# Reading a nanobody interface on GrpE

The target is GrpE from Acidobacteriota, a nucleotide exchange factor for the chaperone DnaK. The sequence used may represent only one domain.

Target sequence: MTDELPKTLDVALSALAELAVEWWRLERWAGAAEESSPQARHAARRLGRFLSEHGLEVLDVTGRPYEPGLAVEVLDAFEDRLLPVGSQVVDETVAPVVLYRGAVVRHGQVVVRRNS

The binder is a nanobody of 122 residues, with both chains numbered sequentially and no antibody numbering scheme applied.

Starting nanobody: QVQLQESGGGLVQAGGSLRLSCAVSGSISSLTQVDWYRQAPGKQRELVASLTKVGTARYADSVKGRFTITRDNAKNTVYLQMNSLKPEDTAVYYCHAYRYSYPGGLRRIDYWGQGTQVTVSS

Co-folded model of the target and the binder:
């Protein structure tokens, strides 16, 4: 049995993608200034920098037109009569799209609004 | 918990202007969308203006070009500027908003104000 710790650790990309989603949720919560401390906001920014420096980025698609090629799963849909007929938009990003070095590694999850 | 309180209603002559305010208790930045509805006597409540958290405003055809919805996150307030008012705009105006909640499953949570009367005379 060796007493030395390894210099590096192999981590599955899917596990890092899950961490990126949880970081994104924390940053959203920390950005709601009334319930978070400056320390929480600072920590969230540092975690985001670490992820970005290692090739992980997230995409918040709120407000975008919904198109079938968007890398998301639609969890729910609501009607909105003020939208153009036949149109659909992302109302809420529940989980972001996760990218590794520009490639999608995890689909996002969204709620849409539409005028059917 | 979010609470909405309207103010700024009253009596105004046709062609006049009025600005409604909706004070939000709690964080306005947590709301996915803020809206104004109105209800005339004997009619169903109708959506007249909406504003998303990313800044997209939409209007019912009956008020396009005359009404403007805005929000001021620093003041926790939503506004409805109503210009070129017509007798047909007479109604109780309601501030409305919603957000999503994730603990215990995805839910949409709606908030309503008490309403403010707008009366447009000929």

The site on GrpE lies mostly on strands and loops. It offers hydrophobic side chains (Leu75, Phe78, Leu82, Leu83, Val94, Val111), acids (Asp80, Asp91, Glu92) and two arginines (Arg28, Arg113). The nanobody initially meets it through all three binding loops, CDR1 to CDR3, and framework Leu47.

Every structure and outcome here comes from computer prediction, with no laboratory measurement behind it. Each step mutates the reference, meaning the best nanobody so far, and is compared with it.

## Step 1: Q33K

The binder's Gln33, in CDR1, only grazes the target's Asp80, Asp91 and Arg113. What happens if it becomes a positively charged lysine?

The variant scores far below the reference. No reliable binding pose emerges, so there are no new contacts to explain the drop.

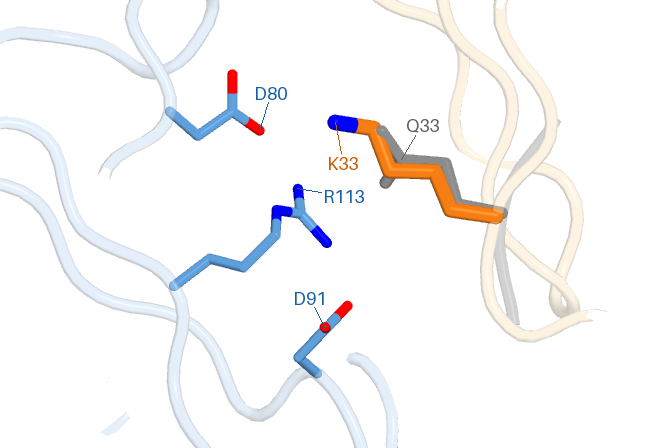
Q33K overlaid on the reference pose near Asp80, Asp91 and Arg113, with the old side chain gray, the new one orange and target residues blue. The close-ups each come from a single predicted structure, whose polar contacts are dashed; some don't hold up in repeat predictions, and the text doesn't count them.

## Step 2: Q33K and V54L

The binder's Val54, in CDR2, brushes the target's Thr62 and Gly63. How does a longer leucine there fare alongside lysine in place of the lightly engaged Gln33?

Predicted affinity falls sharply, and the pose is again uncertain. Leucine does not rescue the lysine variant, though its own effect remains unknown.

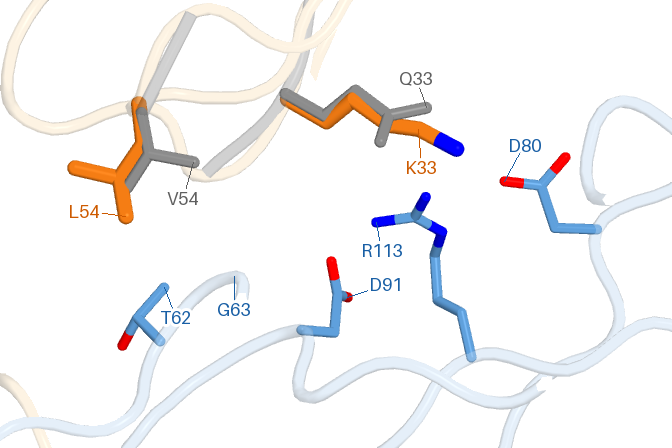
Q33K and V54L overlaid on the reference pose near the target's Thr62, Gly63, Asp80, Asp91 and Arg113.

## Step 3: S27N and R58F

In CDR1, Ser27 skims the target's Glu34. In CDR2, Arg58 packs against the target's Leu82 and Leu83, close to the like charge of Arg113. Do asparagine and phenylalanine suit these positions?

The pair underperforms badly in silico and yields no dependable pose. A rigid ring may fit the leucines less well than arginine's flexible chain, but either mutation could be responsible.

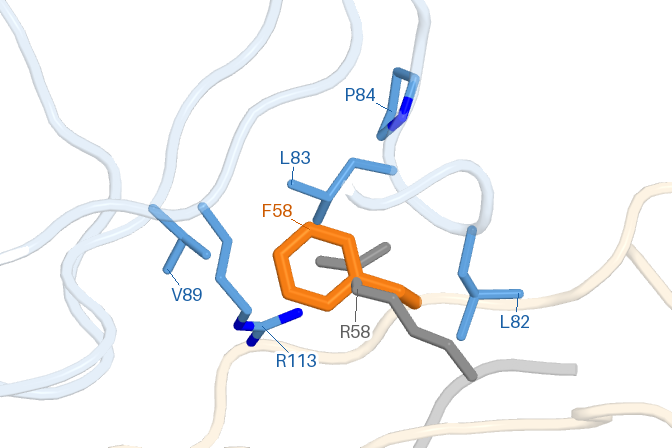
R58F with the target's Leu82, Leu83, Pro84, Val89 and Arg113.

## Step 4: R58F and Y98M

The binder's Tyr98, in CDR3, packs against the target's Asp91 and hydrogen-bonds to it. What if it becomes methionine while Arg58, beside the target's leucines, becomes phenylalanine?

This variant scores far below the reference, with no trustworthy pose. Methionine lacks the hydroxyl that suits Asp91, although R58F, shared with the previous step, is also a suspect.

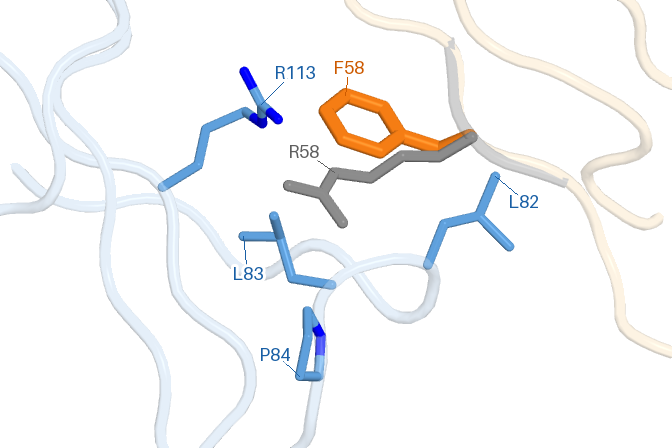
R58F overlaid on the reference pose near the target's Leu82, Leu83, Pro84 and Arg113.

## Step 5: K53R

The binder's Lys53, in CDR2, forms a salt bridge with the target's Glu92 while lying near Arg28. Can arginine, with the same charge, stand in?

The mutation is expected to reduce affinity greatly. Arg53 makes no lasting target contact, and the binder's Thr32 stops packing against Asp91. The bulkier charged group may be hard to accommodate near Arg28.

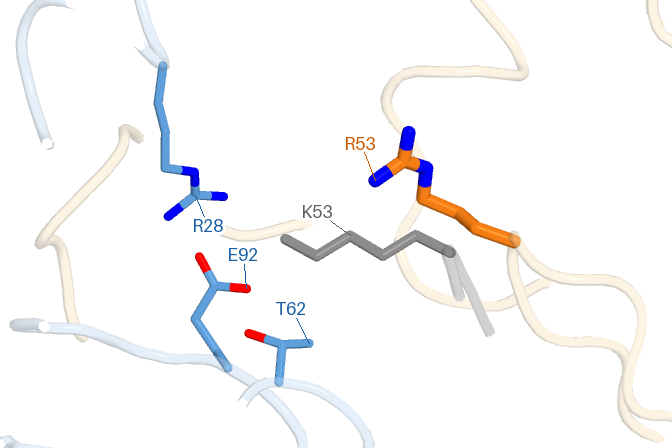
K53R with the target's Arg28, Thr62 and Glu92.

## Step 6: S27G and Y102T

The binder's Tyr102, in CDR3, hydrogen-bonds to the target's Glu92 and rests on Val94, while Ser27 only skims Glu34. What follows from shrinking both?

Predicted affinity drops steeply, and no pose is convincing. Threonine probably cannot match tyrosine's reach, and glycine may loosen CDR1, but their effects cannot be separated.

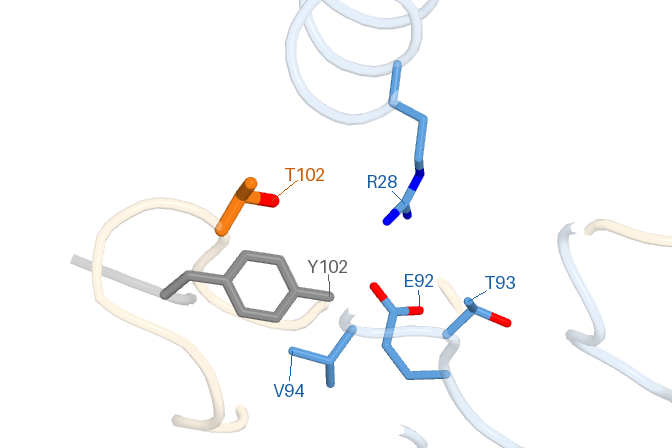
Y102T with the target's Arg28, Glu92, Thr93 and Val94.

## Step 7: Q33R and Y102T

Again the binder's Tyr102, which touches the target's Glu92 and Val94, becomes threonine. What if Gln33, at the fringe of Asp80, Asp91 and Arg113, also becomes arginine?

The variant scores about level with the reference and is not kept. Arg33 forms a salt bridge with Asp80, despite nearby Arg113, while Thr102 has no stable contact. The binder's Thr32 and Lys53 lose their bonds to Glu92, and its Tyr100 leaves Phe78. Gain and losses may roughly cancel.

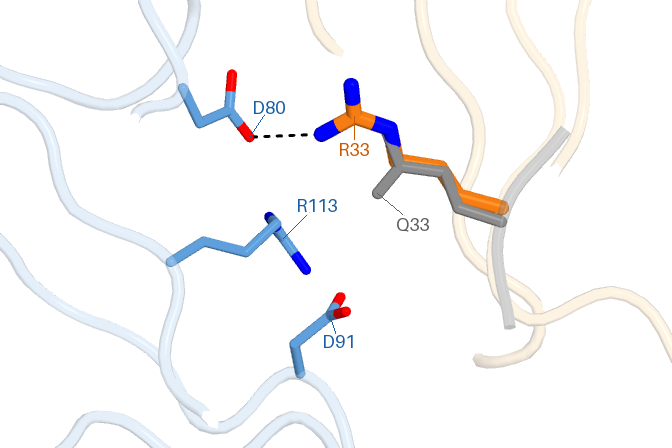
Q33R with the target's Asp80, Asp91 and Arg113.

## Step 8: V54L and T56E

Within CDR2, Val54 brushes the target's Thr62 and Gly63, and Thr56 has no consistent contact. What do leucine and a negatively charged glutamate bring?

Predicted affinity rises, and this variant becomes the reference. Leu54 packs against Thr62, and Glu56 lightly touches Arg113. Longer reach and complementary charge may both help. The gain comes even though the binder's Thr32 loses Asp91 and Glu92 and its Lys53 loses the salt bridge, so those contacts appear dispensable here.

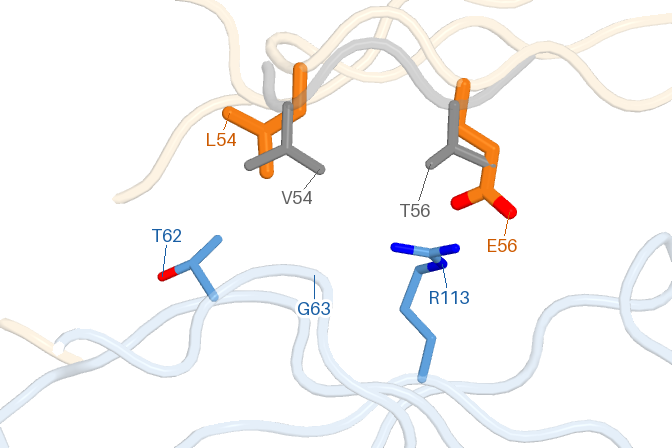
V54L and T56E with the target's Thr62, Gly63 and Arg113.

## Step 9: Y98G and R108P

In CDR3, Tyr98 bonds to and packs against the target's Asp91, and Arg108 lies on Phe78. How does the loop respond to glycine and proline?

The pair scores far below the reference, without a credible pose. Two contacting side chains are replaced and backbone flexibility changes at both positions, any of which could unsettle the loop.

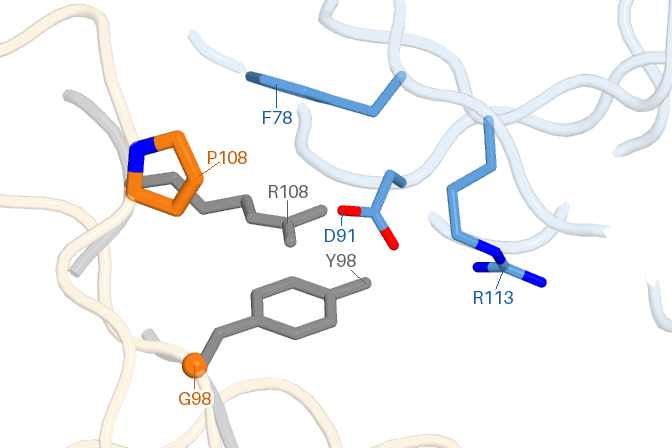
Y98G and R108P overlaid on the reference pose near the target's Phe78, Asp91 and Arg113.

## Step 10: E56V and R58G

The binder's Glu56 lightly touches the target's Arg113, and Arg58 covers Leu82 and Leu83. What if CDR2 trades these charged residues for valine and glycine?

A large fall in affinity is predicted, and the pose becomes unreliable. Glycine offers the leucines no side chain, and valine offers Arg113 no opposite charge. Either loss could matter.

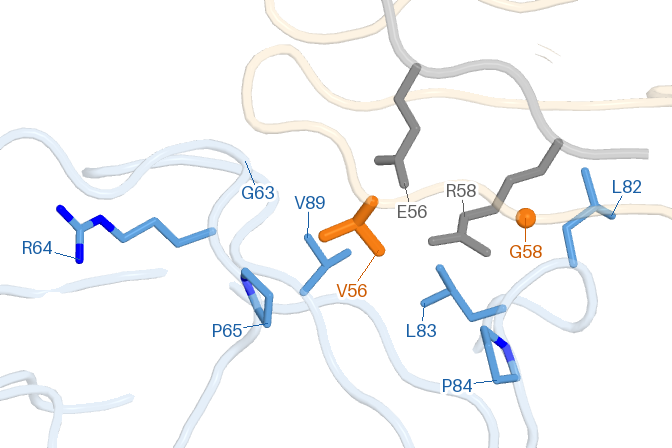
E56V and R58G with the target's Gly63, Arg64, Pro65, Leu82, Leu83, Pro84 and Val89.

## Step 11: L54P and R108H

The binder's Leu54 packs against the target's Thr62, and its Arg108 against Phe78. Can proline and histidine fill these roles?

The variant underperforms heavily in silico. His108 still meets Phe78, whereas Pro54 makes no lasting contact. That points toward proline, which may also distort CDR2, though histidine is not cleared.

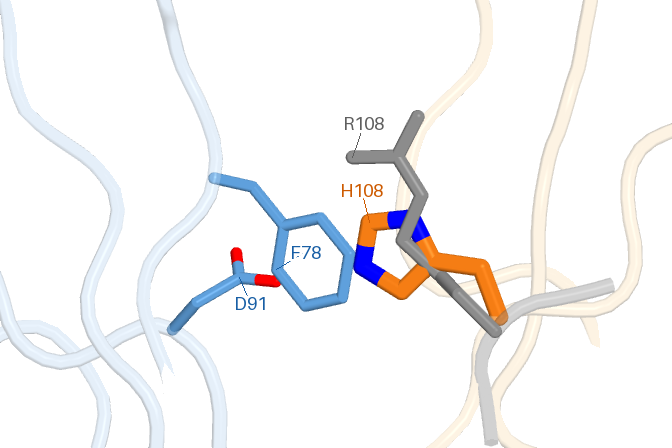
R108H with the target's Phe78 and Asp91.

## Step 12: Y100R

The binder's Tyr100, in CDR3, hydrogen-bonds to the target's Asp91 and packs against Asp91, Glu92 and Val111. Beside two acids, how does arginine compare?

It scores below the reference. Arg100 forms a salt bridge with Asp91 and still touches Glu92, but Val111 is lost. The position seems to favor a ring that serves both polar and hydrophobic neighbors over charge pairing.

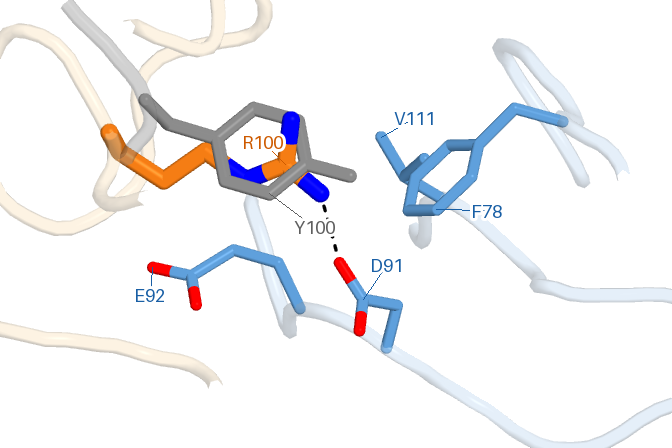
Y100R with the target's Phe78, Asp91, Glu92 and Val111.

## Step 13: Q33T

The binder's Gln33 still only grazes the target's Asp80, Asp91 and Arg113. What does a shorter, branched threonine do?

Predicted affinity falls. Thr33 retains only a faint contact with Asp91, which suggests that length matters for reaching Asp80 and Arg113.

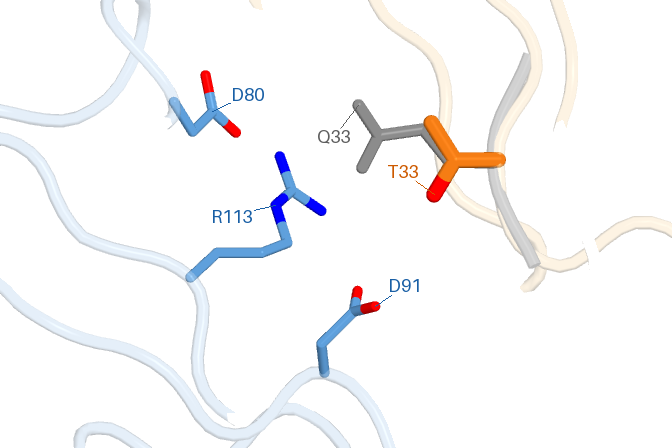
Q33T with the target's Asp80, Asp91 and Arg113.

## Step 14: S50E and Y59D

Ser50 and Tyr59, both in CDR2, make glancing contact with the target's Leu82. What happens when both become acidic?

The variant performs about the same in silico and is set aside. Glu50 packs against Leu82 and forms a salt bridge with Arg113, but also approaches Asp80. Asp59 still just brushes Leu82. Repulsion from Asp80 may offset the new attraction.

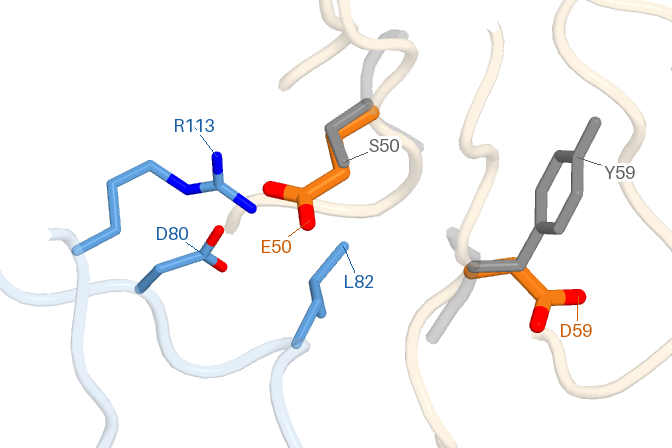
S50E and Y59D with the target's Asp80, Leu82 and Arg113.

## Step 15: S27R

In the current reference, the binder's Ser27 has no stable target contact. What difference does a long arginine make?

Predicted affinity is essentially unchanged, and serine stays. Arg27 packs against the target's Ala32 and hydrogen-bonds to its backbone. These contacts lie outside the main site and may be too exposed to add much.

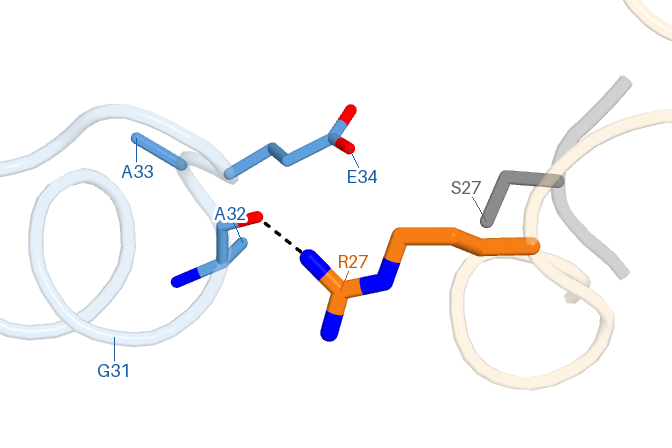
S27R with the target's Gly31, Ala32, Ala33 and Glu34.

## Step 16: S27L

How does a hydrophobic leucine fare in place of the binder's unengaged Ser27?

It scores on a par with the reference and is not carried forward. Leu27 packs against the target's Glu34. Two very different side chains now add contacts without benefit, suggesting a tolerant, peripheral position.

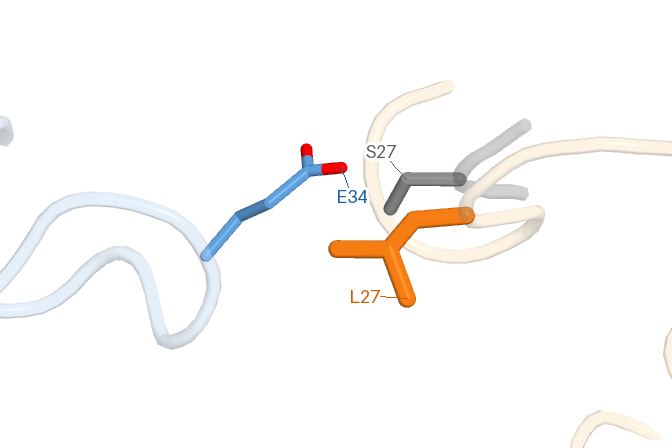
S27L with the target's Glu34.

## Step 17: Q33K

The binder's Gln33 remains at the fringe of the target's Asp80, Asp91 and Arg113. What does lysine do here, with Leu54 and Glu56 in place?

The mutation is expected to enhance affinity, and the variant becomes the reference. Lys33 forms a salt bridge with Asp80 and packs along Arg113 despite their like charges. The binder's Tyr102 also regains its hydrogen bond to Glu92 and packs against Glu92 and Val94.

This design differs from the low-scoring variant of step 2 only by T56E, so glutamate makes the difference in this setting. Perhaps its negative charge eases the crowding of positive charges around Arg113.

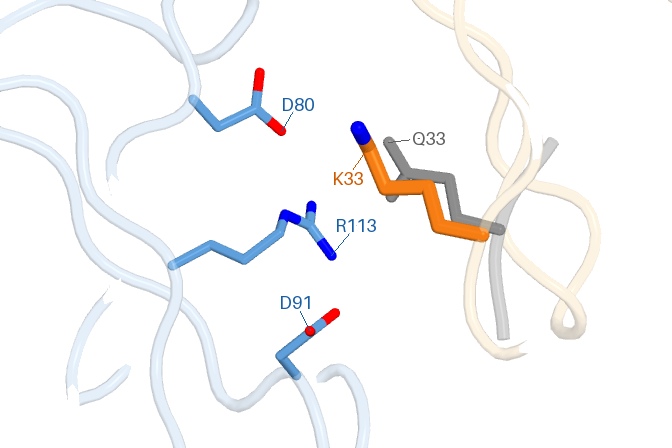
Q33K with the target's Asp80, Asp91 and Arg113.

## Step 18: K33N

The binder's Lys33 pairs with the target's Asp80 and lies against Arg113. What if a short, neutral asparagine takes its place?

The variant scores far below the reference. Asn33 holds no steady contact, and the binder's Tyr102 loses Glu92 and Val94. Removing the repulsion from Arg113 apparently does not repay the loss of reach and the salt bridge.

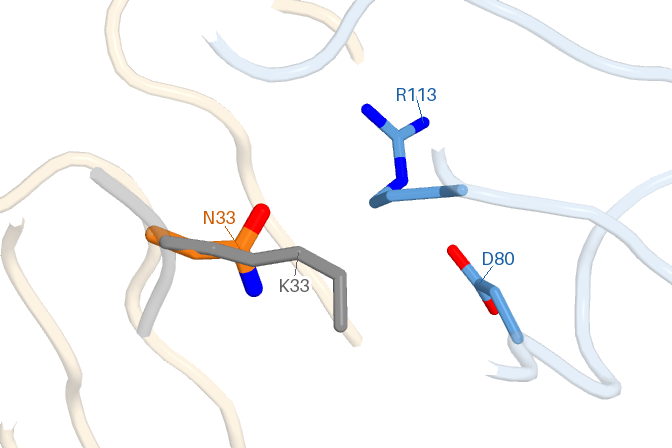
K33N with the target's Asp80 and Arg113.

## Step 19: L106P

The binder's Leu106, in CDR3, sits on the target's Leu75, Val94 and Val111. How does proline behave there?

Predicted affinity holds about steady, and leucine is retained. Pro106 packs against the same three residues, so its nonpolar ring seems an adequate substitute at this point in the loop.

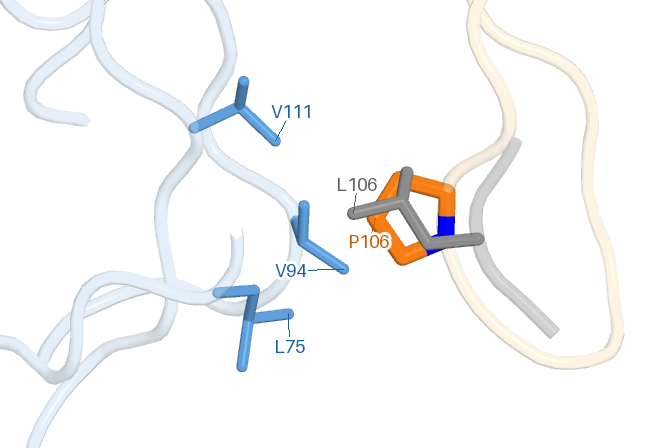
L106P with the target's Leu75, Val94 and Val111.

## The resulting design

The best design is the reference from step 17, carrying Q33K, V54L and T56E. It scores far above the starting nanobody, and its interface is predicted with confidence.

Final nanobody: QVQLQESGGGLVQAGGSLRLSCAVSGSISSLTKVDWYRQAPGKQRELVASLTKLGEARYADSVKGRFTITRDNAKNTVYLQMNSLKPEDTAVYYCHAYRYSYPGGLRRIDYWGQGTQVTVSS

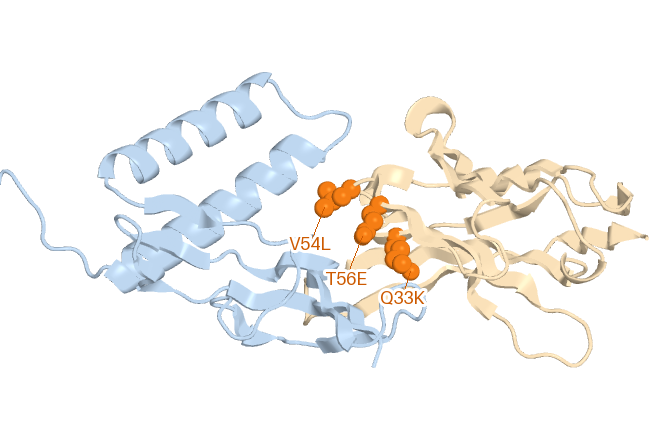
The whole final complex, with GrpE pale blue, the nanobody pale orange and the side chains that differ from the start as orange spheres.

## What this target wants

The predictions favor a CDR3 that combines hydrogen bonding with packing. The binder's Tyr98 and Tyr100 bond to the target's Asp91, and Tyr102 to Glu92, while Tyr100 also covers Phe78 and Val111 and Tyr102 covers Val94. Binder position 106 suits a nonpolar side chain, leucine or proline, against Leu75, Val94 and Val111, and Arg108 lies on Phe78.

At binder position 33, they favor a long, positive side chain reaching the target's Asp80, but lysine helps only once Glu56 is present. In CDR2, they favor Leu54 against the target's Thr62 and retaining Arg58, which joins framework Leu47 on Leu82 and also covers Leu83. Every variant replacing the binder's Arg58, Tyr98 or Arg108 scores far lower, though each carries a second mutation.

The computed results argue against short side chains at binder position 33, arginine at 53 or 100, and possibly proline at 54. Extra contacts from position 27 bring no predicted gain, and a new salt bridge is not enough in itself: its value seems to depend on the surrounding charges and on the packing given up to make it.